Sequence changes in a minibinder against the Thermosporothrix AbiEii toxin

The binder covers a largely helical surface of the Thermosporothrix nucleotidyltransferase AbiEii, the toxin of a type IV toxin-antitoxin system. On this surface, aromatic and aliphatic side chains lie among several acidic residues and two arginines. The 64-residue binder meets it with two helices. All structures, and the effects inferred for each sequence change, are computed rather than measured.

Target: MARKQKLQASQVELLLDDLAGELLQRGCTSPMKILVIGGAYMLLRMGNRASTGDVDIFPLNFAATFQPDERTRLFQKAIKAVARRHSLQQEWLNDAAFGVVGELLPPALQLELWKVFREILEVYLPPADFMLAMKLFSYRDQDYADVEALTMALQIETREQAQRLLDRYIDRPTQEEYRTPETLDFLFED

Starting binder: MTRKQRLKKEYREVLRELQDAIAFFKMFRRSGDATGDDIEEYLAVKDALKQRADAILEELKEEQ

Each variant is made from the best design so far, called the parent, and compared with it. All swaps are in the binder.

(1) K50N replaces a helix 2 lysine that only grazes target Arg179. With this swap, predicted binding goes up. Asn50 hydrogen-bonds to Arg179, and a neutral acceptor probably suits the arginine better than another positive charge does. Elsewhere, binder Arg12 gains a salt bridge to target Asp141, while some helix 1 packing is lost. K50N is carried forward.

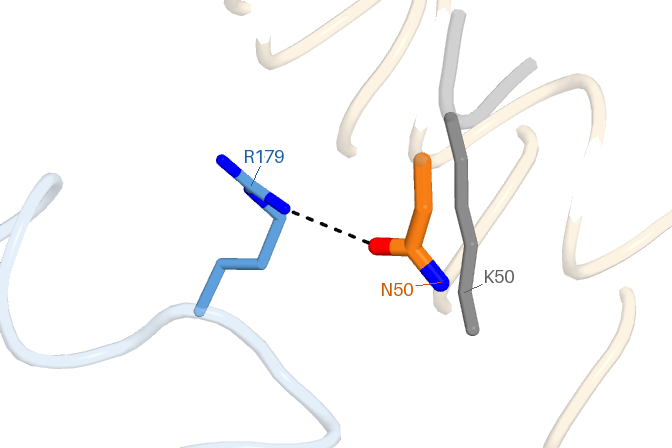
K50N beside target Arg179, with the old side chain gray, the new one orange and target residues blue. Here and below, any dashes link polar atoms that lie close in one sampled model; the discussion ignores those that don't recur across predictions.

(2) Q19K, R30S and N50R are made together. In helix 1, Gln19 hydrogen-bonds to target Ser138 and the backbone of Phe137 and Tyr178, and Arg30 pairs with target Glu103; Asn50 bonds to target Arg179. The variant's affinity is estimated to be far lower than the parent's. No reliable pose emerges. Placing arginine against arginine may contribute, but the three effects cannot be separated.

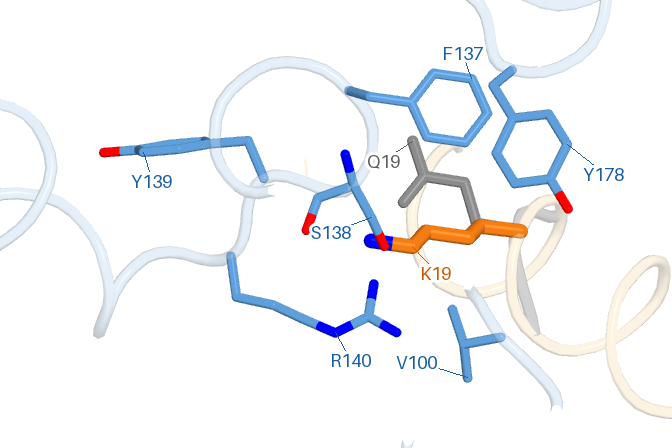
Q19K, overlaid on the parent's pose, with target Val100, Phe137 to Arg140, and Tyr178.

(3) D54S removes a helix 2 aspartate that forms a salt bridge with target Arg179. In the prediction, this looks like a step backward. Ser54 hardly reaches the arginine, and a new hydrogen bond from binder Tyr11 to target Glu182 apparently cannot replace the charge pair.

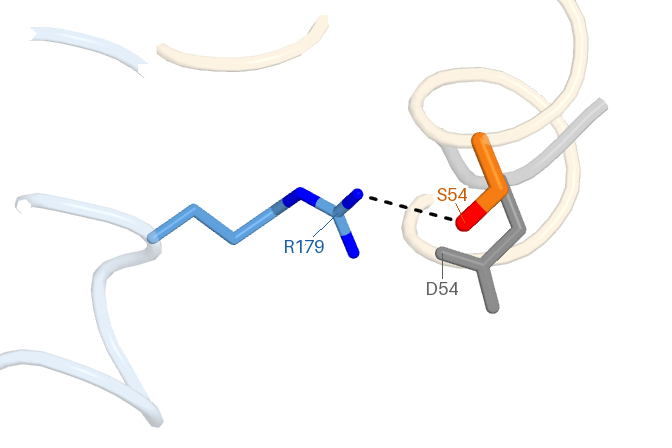
D54S beside target Arg179.

(4) R16V, L18N and A53E span both helices. Arg16 rests against target Arg140, and Leu18 and Ala53 against target Arg179. Relative to the parent, modelled binding deteriorates sharply. The binder cannot be placed with confidence, so loss of nonpolar packing around Arg179 is only a possible cause.

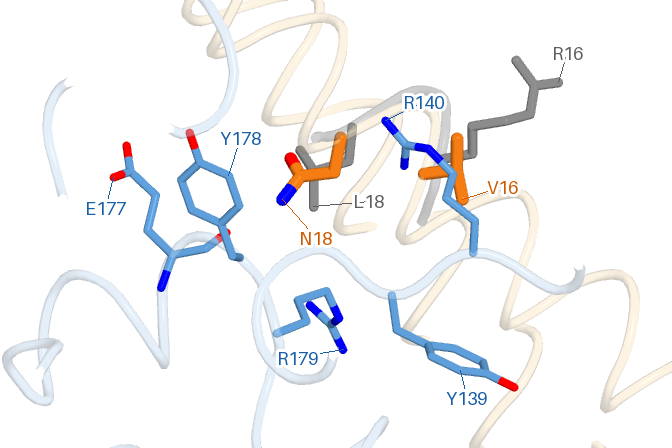
R16V and L18N, overlaid on the parent's pose, with target Tyr139, Arg140 and Glu177 to Arg179.

(5) L57M alters a helix 2 leucine lying against target Glu182 and Phe186. With this swap, predicted binding stays about level. Met57 touches the same residues, suggesting that a flexible nonpolar chain of similar size can substitute. The parent keeps leucine.

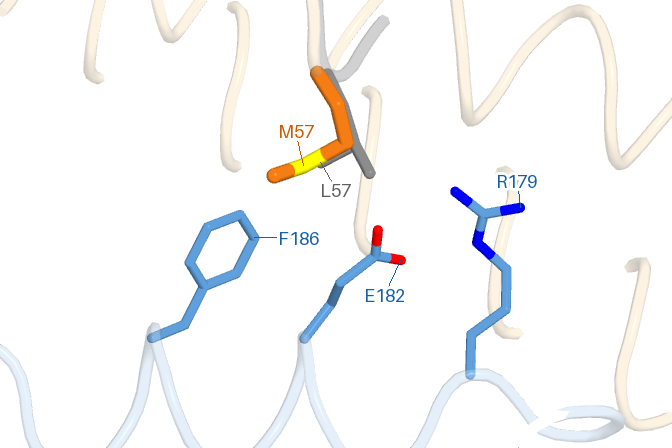
L57M with target Arg179, Glu182 and Phe186.

(6) A53L enlarges a helix 2 alanine that contacts target Arg179. The variant's affinity is estimated to be higher than the parent's. Leu53 meets the same arginine and plausibly covers more of its long side chain, although binder Tyr11 loses its hydrogen bond to that residue. A53L joins K50N in the parent.

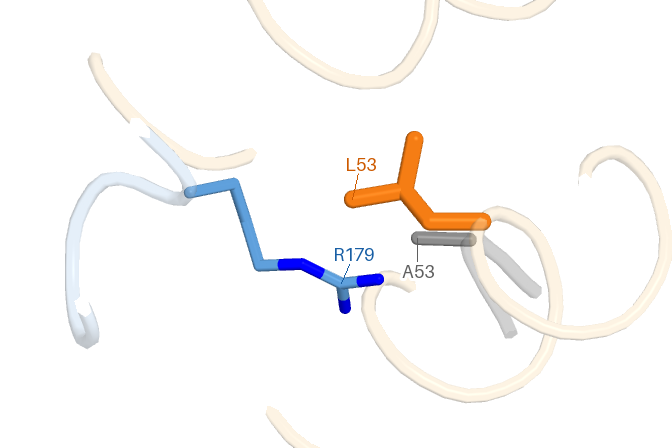
A53L beside target Arg179.

(7) I22N, R30H and L53Y are combined. Ile22, in helix 1, sits against target Glu177 and Tyr178, Arg30 pairs with target Glu103, and Leu53 covers target Arg179. The computed result looks like a large step backward. Without a dependable pose, the cause is unclear: lost nonpolar contact, a lost charge and a bulky ring are all candidates.

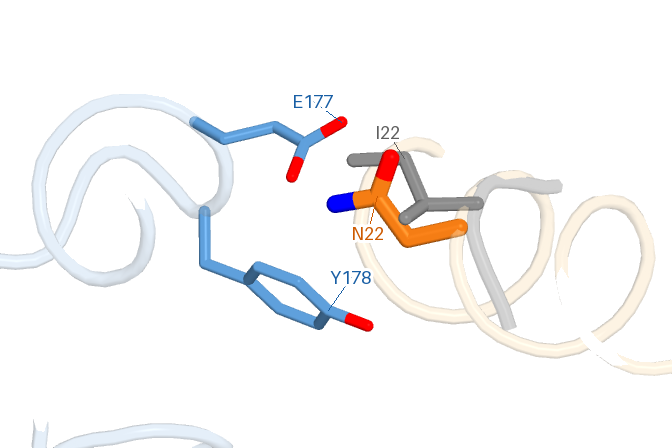
I22N, overlaid on the parent's pose, with target Glu177 and Tyr178.

(8) A23L enlarges a helix 1 alanine touching target Val100. Relative to the parent, modelled binding is essentially unchanged. Leu23 still touches Val100 and finds no new partner, so the added bulk seems to offer little. Alanine is retained.

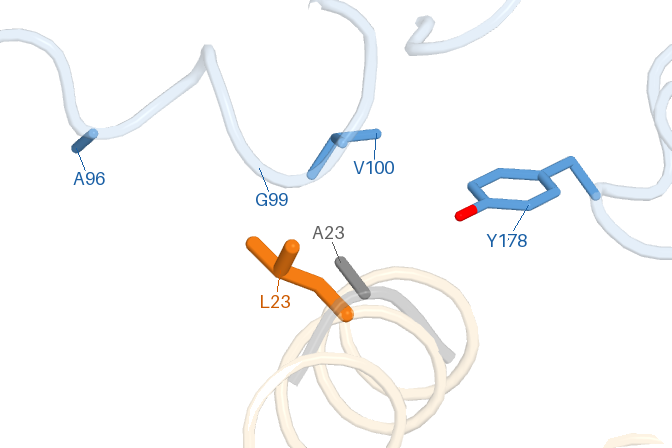
A23L with target Ala96, Gly99, Val100 and Tyr178.

(9) Q19E puts an acid in place of the glutamine that hydrogen-bonds to the target backbone at Phe137 and Tyr178. With this swap, predicted binding goes down. Glu19 bonds to target Ser138 and forms a salt bridge with target Arg140, but both backbone bonds disappear. A carboxylate cannot donate hydrogen bonds, which may matter more here than the new charge pair.

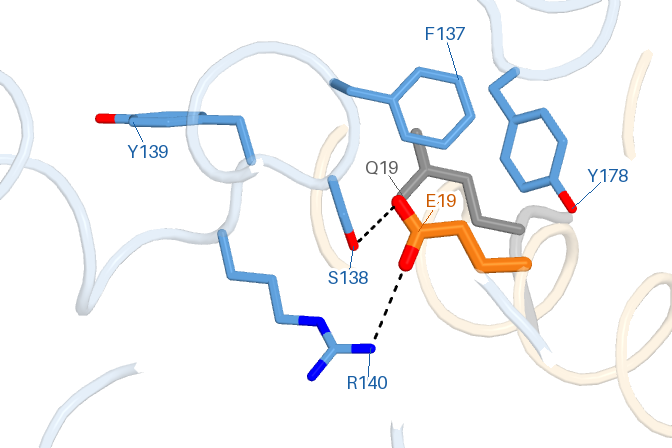
Q19E with target Phe137 to Arg140 and Tyr178.

(10) Y11M replaces a helix 1 tyrosine lying across target Glu182 and Phe186. The variant's affinity is estimated to be lower than the parent's. Met11 keeps only the Phe186 contact, and binder Arg16, Gln19 and Lys46 also lose interactions. The broad ring may help seat the binder as a whole.

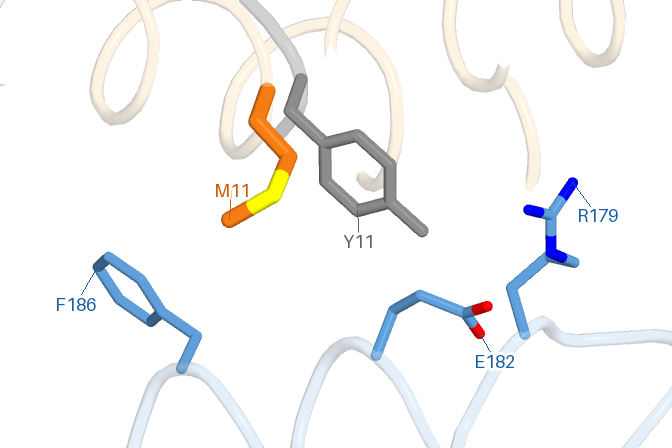
Y11M with target Arg179, Glu182 and Phe186.

(11) D54M exchanges the aspartate paired with target Arg179 for a nonpolar residue. In the prediction, this looks like a major setback. Met54 makes only glancing contact with the arginine, and binder Arg30 and Lys46 lose some packing. Since serine also fares worse than aspartate, the negative charge is probably what counts.

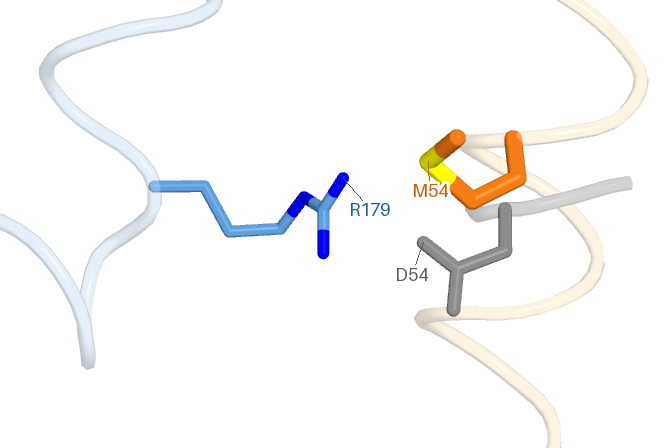
D54M beside target Arg179.

(12) I22L moves the branch point of the side chain resting on target Glu177 and Tyr178. Relative to the parent, modelled binding holds about steady. Leu22 keeps both partners, so either aliphatic shape appears to fit. The parent stays as it is.

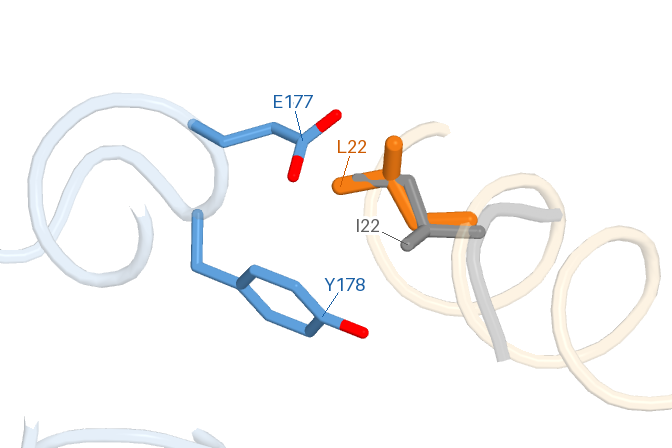
I22L with target Glu177 and Tyr178.

(13) L57F introduces a ring where leucine meets target Glu182 and Phe186. With this swap, predicted binding falls. Phe57 keeps both partners and binder Tyr11 gains hydrogen bonds, so the contacts do not explain the decline. A rigid ring may fit less comfortably than leucine or methionine.

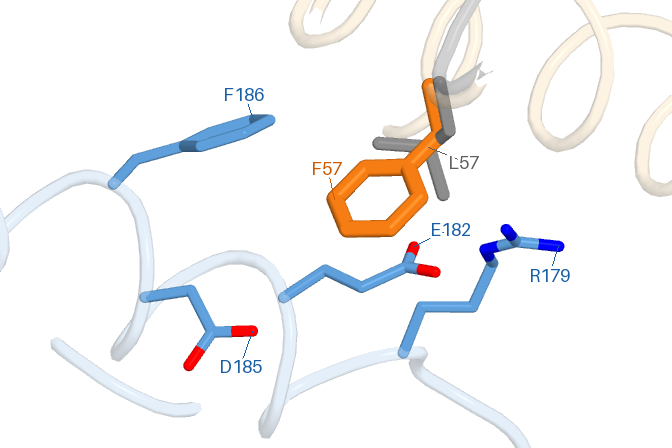
L57F with target Arg179, Glu182, Asp185 and Phe186.

(14) R16A, Q19H and I22L change successive turns of helix 1. Arg16 touches target Arg140, Gln19 bonds to the target backbone at Phe137 and Tyr178, and Ile22 contacts target Glu177 and Tyr178. The variant's affinity is estimated to be higher than the parent's. Ala16 and Leu22 keep those partners, while His19 lies against target Ser138 and Tyr178 and retains the Tyr178 backbone bond. Binder Lys26 and Met27 gain contact with target Val100. I22L alone changes little, so reduced repulsion near Arg140 or the histidine's fit may be responsible, but neither is isolated. All three swaps are carried forward.

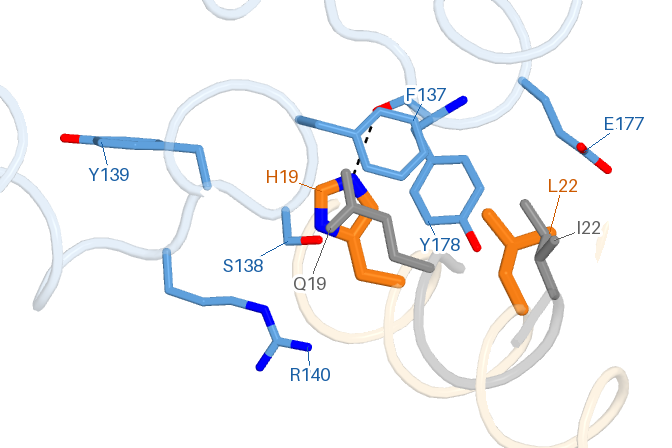
Q19H and I22L with target Phe137 to Arg140, Glu177 and Tyr178.

(15) K8Q neutralizes a helix 1 lysine that forms a salt bridge with target Glu189. The computed result looks like a step backward. Gln8 scarcely contacts the glutamate. Binder Lys4 pairs with it instead, apparently without making up the loss, and Lys8 is retained.

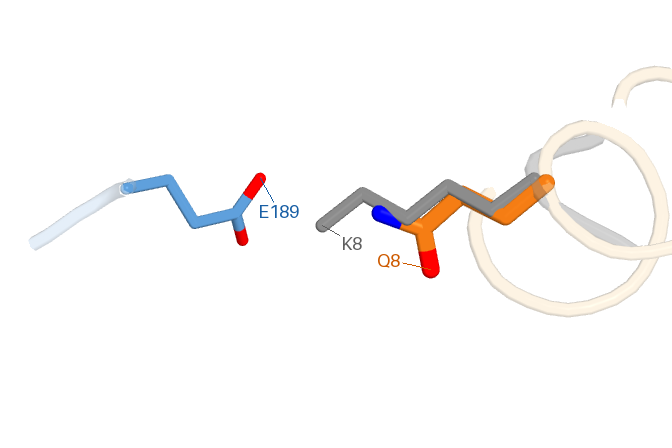
K8Q beside target Glu189.

The best design overall is variant 14, which carries R16A, Q19H, I22L, K50N and A53L. It is predicted to bind far better than the starting design, and its interface is modelled with confidence.

Final binder: MTRKQRLKKEYREVLAELHDALAFFKMFRRSGDATGDDIEEYLAVKDALNQRLDAILEELKEEQ

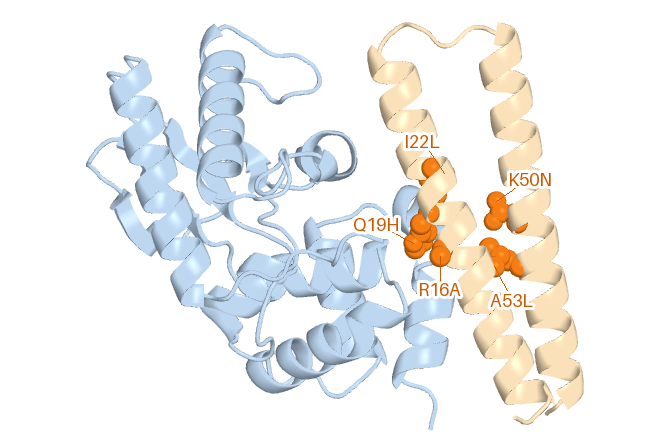
The final complex, with the target pale blue, the binder pale orange and side chains that differ from the start as orange spheres.

The predictions favor a binder that surrounds target Arg179 with complementary groups from helix 2: a neutral hydrogen-bond acceptor at position 50, leucine at 53 and, especially, an acid at 54. Against target Glu182 and Phe186, they favor tyrosine at binder position 11 and leucine or methionine at 57. Near target Tyr178, they favor a neutral side chain at 19 that can bond to the backbone, such as glutamine or histidine, and a branched aliphatic one at 22. Alanine suffices at 23 and, alongside His19 and Leu22, at 16.

Salt bridges complete the modelled interface. Binder Lys8 pairs with target Glu189, Arg12 with target Asp141, Asp20 with target Arg140, Lys26 and Arg30 with target Glu103, and Lys46 with target Glu177, although only Lys8 among these is tested alone. The predictions disfavor removing the charge at binder positions 8 or 54, trading the ring at 11 for methionine, adding a ring at 57, or placing an acid at 19, even though it gains a salt bridge.